# Reshaping a nanobody against a Knr4/Smi1-like protein

The target is a Knr4/Smi1-like domain-containing protein from Bacillota.

Target sequence: MVIDMNNISWKRVKPLQNSIEEFEKEQGLTIPNVLKELIQLHNGGRPSPNIFSTLSGKEVEMKALLSYNKQDIENIYKVIGYFKEQFNGKLLPFATEPSGDYFCLNLNNLSIVYWEHETNEISEVAKYGDSAYASFGLRNDES

Starting nanobody, numbered sequentially along the chain: EVQLVESGGGLVQAGGSLRLSCVASGITDNTYVMAWYRQPPGNERDWVATISNRYISYADSVKGRFTVSRDNAKNTLYLQMNSLEPEDTATYYCWDTKRLIWGQGTLVTVSS

All structures and effects described here come from computation, not from experiment.

## CDR2 and the target helix around His42

The S57E mutant should bind the target far less avidly than the starting design, our first incumbent. In the binder's CDR2, Ser57 rests against target His42 and hydrogen-bonds to it. Glutamate is longer and charged, and probably cannot fit where the small hydroxyl does. No reliable bound arrangement emerges, so serine stays.

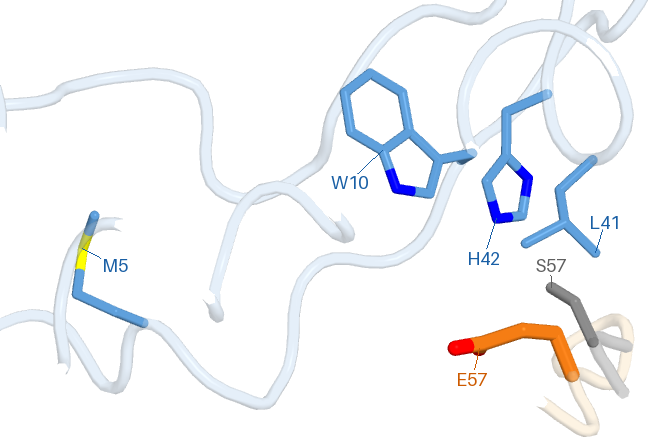
S57E beside target Met5, Trp10, Leu41 and His42, with the old side chain in gray, the new one in orange and target residues in blue. Here and below, any dashes link polar atoms that lie close in one sampled model; the description keeps to bonds found in a majority of the models.

In the V33L/N53S variant, predicted recognition of the target is far poorer. Binder Val33, in CDR1, leans on target Gln40, while Asn53 in CDR2 only grazes target Met1 and Val2. The larger leucine may crowd the helix, but with paired changes and no trustworthy model of the complex, that is a guess. Neither change is kept.

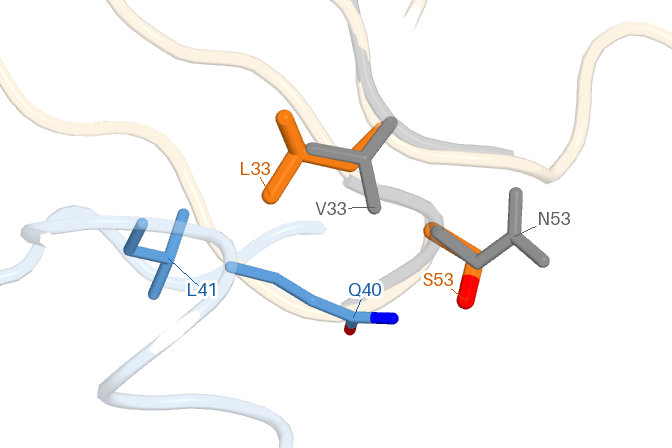
V33L/N53S laid onto the incumbent's pose, near target Gln40 and Leu41.

For the N53V variant, the computed binding affinity holds about steady. Valine brushes target Met1 and Val2 as lightly as asparagine does, so polarity seems to matter little here. This tolerance casts some suspicion on V33L in the previous mutant. The incumbent keeps Asn53.

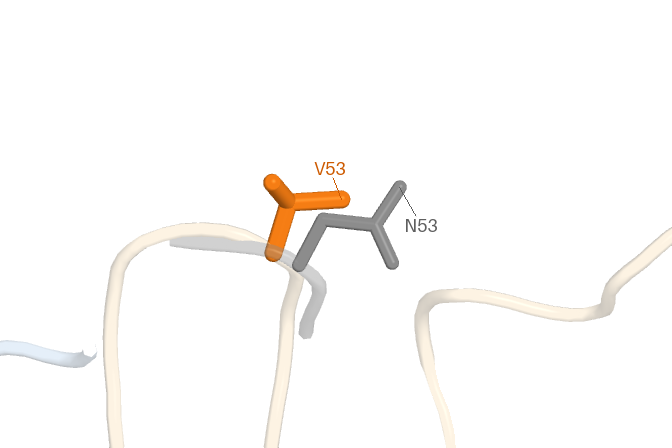
N53V, with no target residue close enough to be drawn.

Once S52R/R54S is introduced, the binder is expected to hold the target much more loosely. Binder Ser52 lies at the edge of contact with target Val2 and Leu41. Binder Arg54 forms a salt bridge with target Glu37, and its backbone hydrogen-bonds to that of target Ile3. The mutant removes the salt-bridging side chain and puts a bulky, charged one near the hydrophobic leucine. Either could explain why it finds no convincing placement, and both changes are dropped.

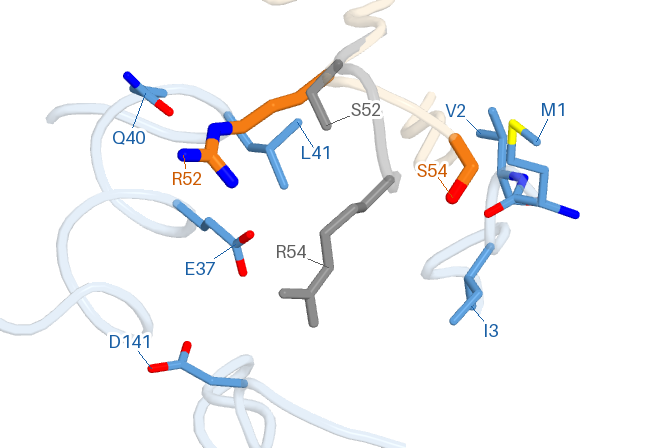
S52R/R54S laid onto the incumbent's pose, among target residues including Val2, Ile3, Glu37 and Leu41.

## The CDR loops around target Glu37 and Leu41

With Y55W, predicted binding weakens. The binder's Tyr55, in CDR2, lies against target Ile3, Glu37, Leu41 and Arg139. Tryptophan keeps these neighbors, reaches target Met5 and adds a hydrogen bond to Glu37. The contacts look richer, so they do not explain the decline. Tyrosine stays.

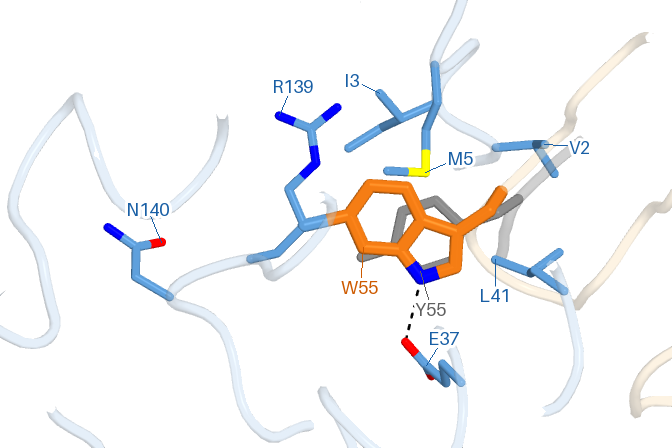
Y55W among target residues including Ile3, Met5, Glu37, Leu41 and Arg139.

In the event of S52T/Y55I/I56S/T97Q, affinity for the target will probably increase. Binder Thr52, a methyl group larger than serine, now settles against target Leu41. Binder Ile55 covers less ground than tyrosine but still meets target Glu37 and Leu41. Binder Ser56 gives up isoleucine's packing against target Val2 and the backbone hydrogen bond to target Ile3.

In CDR3, Gln97 touches target Leu16 as threonine does, while binder Leu100 shifts from target Leu16 to Gln17. Binder Arg54 also ends up near the like charge of target Arg139. Snugger packing around Leu41 may outweigh the losses, although no single change can take the credit. This mutant becomes the incumbent.

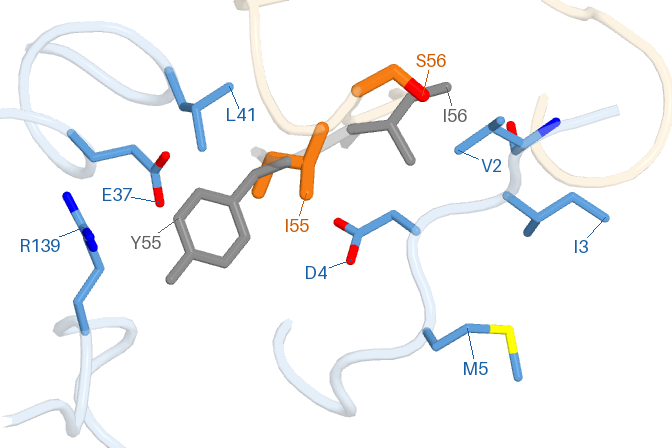
The Y55I and I56S changes, with target Val2, Ile3, Asp4, Met5, Glu37, Leu41 and Arg139.

The T50Y/R54Y mutant should bind the target far less avidly than the new incumbent. In CDR2, Thr50 sits against target Leu41, where an aromatic ring may not fit, and replacing Arg54 removes the charge that pairs with target Glu37. The modelled complex is too uncertain to separate these explanations, and the incumbent stands.

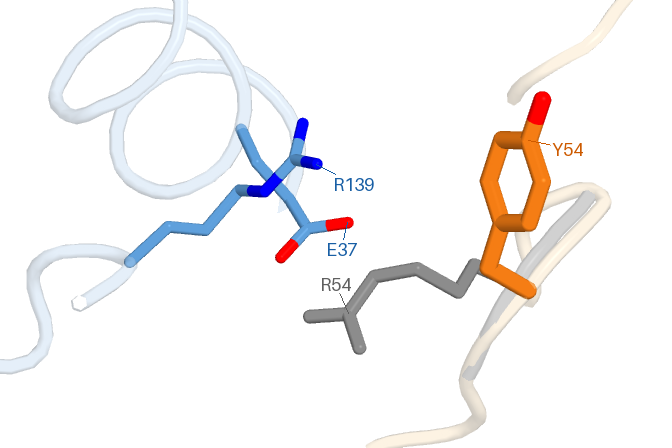
The R54Y change laid onto the incumbent's pose, beside target Glu37 and Arg139.

In the V33L/I55Y/S56T/Q97I variant, modelled recognition is poorer, and the nanobody docks differently. Binder residue 33 leaves target Gln40 for Tyr82, Trp115 and His117. Binder residue 55 moves from target Glu37 and Leu41 to Glu118, Thr119 and Asn120, and binder residue 97 trades target Leu16 for Tyr102 and Trp115. The binder's Thr56 finds no lasting partner. These contacts reflect a relocated binder, so they say little about each change at the original site. None is carried forward.

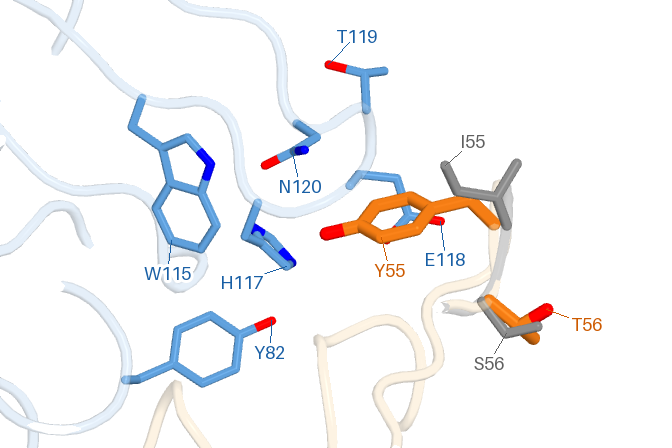
I55Y and S56T with the old binder laid onto the new pose, near target Tyr82, Trp115 and His117 through Asn120.

## CDR2 and the target's N-terminal stretch

For the Y58M variant, the predicted binding affinity improves. Neither tyrosine nor methionine at this CDR2 position makes a persistent contact with the target, but the binder's framework residue Trp47 gains packing against target Trp10. The effect is plausibly indirect, with the slimmer, more flexible methionine letting nearby surfaces settle together. Met58 joins the incumbent.

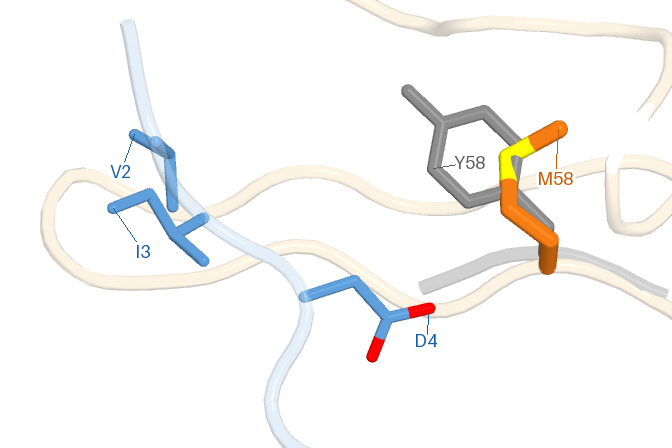
Y58M, shown with target Val2, Ile3 and Asp4.

Once I55Y is introduced, the binder is expected to hold the target about as before. Tyrosine keeps isoleucine's contacts with target Glu37 and Leu41 and adds Ile3, Met5 and Arg139. Backbone hydrogen bonds link binder Arg54 to target Ile3, and binder Ser56 to target Ile3 and Met5, while Arg54 parts from target Arg139. These additions bring no clear computed gain, suggesting that a compact hydrophobic side chain is enough here. Ile55 stays.

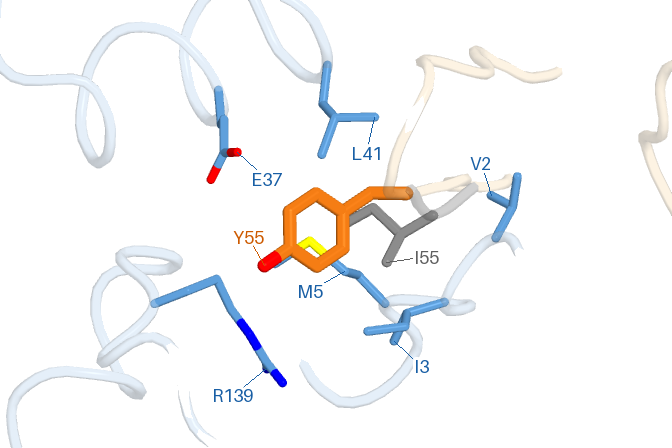
I55Y among target Val2, Ile3, Met5, Glu37, Leu41 and Arg139.

With T52R/R54Y/S56G/S57D, predicted binding weakens sharply, and no dependable complex emerges. The binder loses the side chains that pack against target Leu41 (Thr52), pair with target Glu37 (Arg54) and hydrogen-bond to target His42 (Ser57). Its Ser56 has no stable contact to lose, though glycine may loosen the loop. Several causes are plausible, and the whole set is discarded.

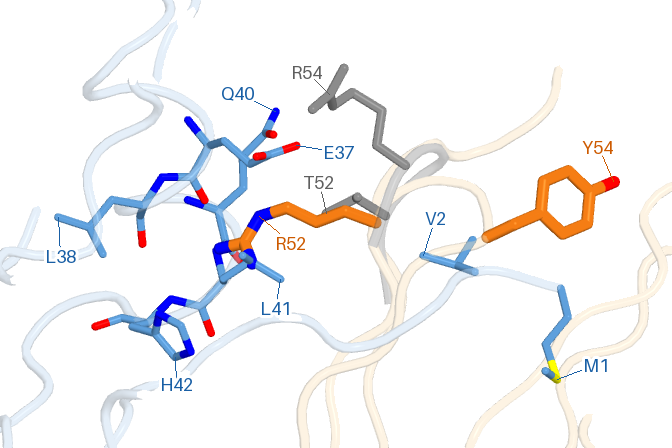
T52R and R54Y laid onto the incumbent's pose, near target residues including Glu37, Gln40, Leu41 and His42.

## CDR1, CDR3 and the target loop at Pro15

In the event of T31D/W95L, affinity will probably rise. Binder position 31, in CDR1, has no regular target partner as threonine or aspartate. In CDR3, Leu95 rests on target Pro15 as tryptophan does. Nearby, binder Gln97 gains hydrogen bonds to the backbone of target Leu16 and Gln40, and binder Leu100 regains its contact with Leu16. The smaller leucine may let CDR3 seat more closely, though a contribution from Asp31 cannot be excluded. Both changes enter the incumbent.

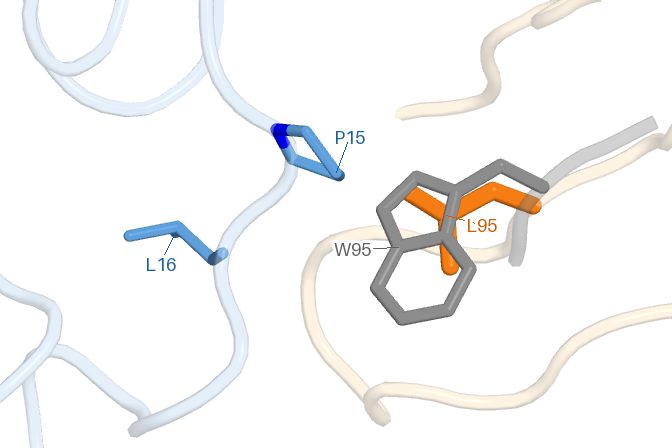
The W95L change beside target Pro15 and Leu16.

## CDR2 and the target's C-terminal tail

The V33R/R54H/S56D/L95W mutant should bind far less avidly than the incumbent. In that incumbent, Arg54 reaches the target's tail, lying against Arg139, forming a salt bridge with Asp141 and hydrogen-bonding to the backbone of Ser143. Besides replacing it, the mutant puts a long arginine by target Gln40, an aspartate near the like-charged target Asp4 and a bulky ring back at target Pro15. Any of these could hurt, and there is no credible bound structure to decide among them. None is kept.

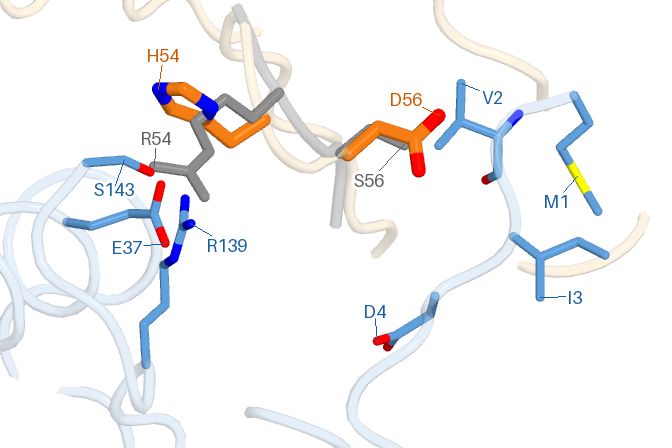
R54H and S56D laid onto the incumbent's pose, with target residues including Val2, Asp4, Glu37, Arg139 and Ser143.

In the R54K/I55A/S57R/L100A variant, computed recognition is much poorer, with no well-defined placement on the target. The alanines trim away the binder's hydrophobic packing, that of Ile55 against target Leu41 and that of Leu100 against target Leu16, Asn18 and Ser19. Arginine replaces the small serine facing target His42, while lysine preserves the charge at binder position 54. Lost packing and crowding are both reasonable suspects, and the incumbent is unchanged.

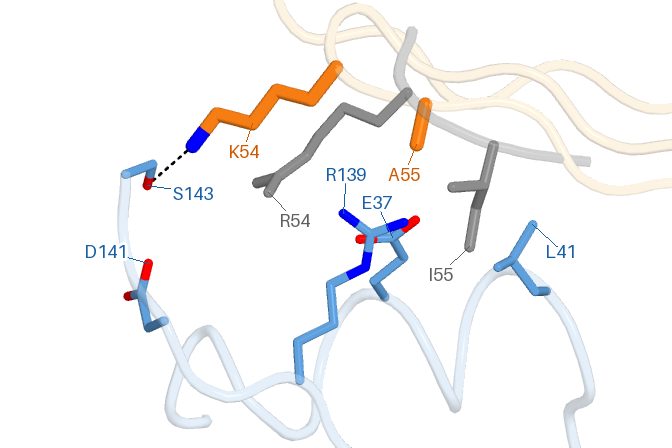
R54K and I55A with target Glu37, Leu41, Arg139, Asp141 and Ser143.

For R54K alone, the predicted affinity holds roughly steady. Lysine makes no lasting contact, giving up arginine's bonds to target Asp141 and Ser143 but also escaping the like charge of target Arg139. These effects may cancel, or the tail contacts may be worth little. The previous mutant's decline therefore probably owes more to its other changes. Arg54 is retained.

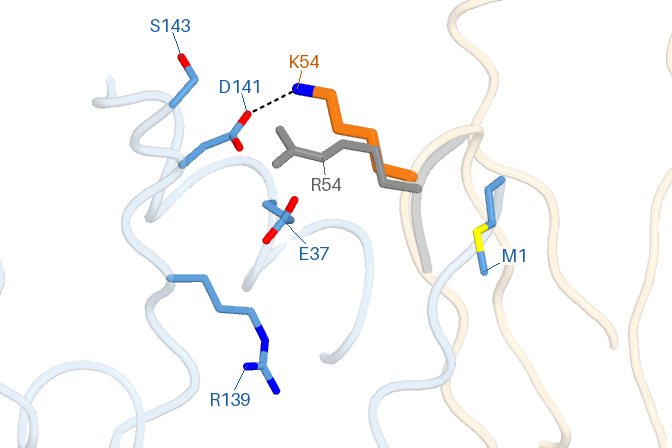
R54K with target Met1, Glu37, Arg139, Asp141 and Ser143.

## The interface as a whole

The best design carries T31D/S52T/Y55I/I56S/Y58M/W95L/T97Q. It is predicted to bind far better than the starting nanobody, and its interface is modelled with confidence.

Final sequence: EVQLVESGGGLVQAGGSLRLSCVASGITDNDYVMAWYRQPPGNERDWVATITNRISSMADSVKGRFTVSRDNAKNTLYLQMNSLEPEDTATYYCLDQKRLIWGQGTLVTVSS

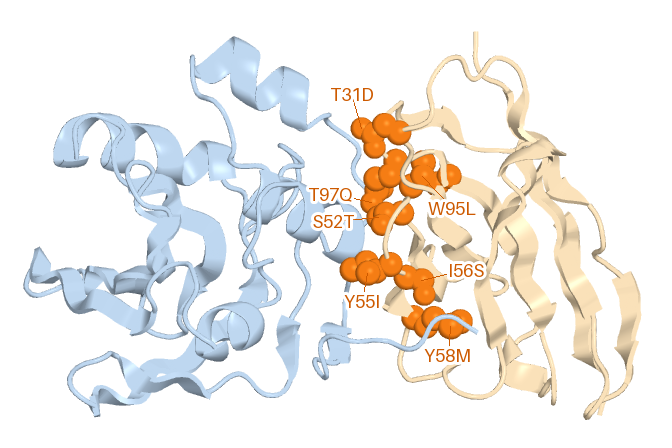
The final complex, with the target in pale blue, the binder in pale orange and side chains that differ from the start as orange spheres.

The predictions favor compact side chains along the target's Gln40 to His42 helix: binder Val33 against Gln40, Thr50, Thr52 and Ile55 around Leu41, and the small hydroxyl of Ser57 at His42. At the target's Pro15 loop, they favor hydrophobic packing from binder Leu95 and Leu100 and the framework aromatics Tyr37 and Trp102, with the amide of binder Gln97 bonding to the target backbone. Binder Trp47 covers target Trp10, Val13 and His42, and binder Asp60 hydrogen-bonds to target Ser9, although none of these framework positions is varied here. Methionine is preferred to tyrosine at binder position 58, apparently for indirect reasons.

The clearest things to avoid in the binder are glutamate at 57 and tryptophan at 55, each unfavorable on its own. Larger residues at 33 and 50, arginine at 52, other charges at 57 and loss of the positive charge at 54 are suspect too, but appear only alongside other changes. Valine at 53, lysine at 54 and tyrosine at 55 are tolerated. Overall, the predictions seem to reward a close fit at the target's helix and proline loop more than extra contacts with either end of its chain.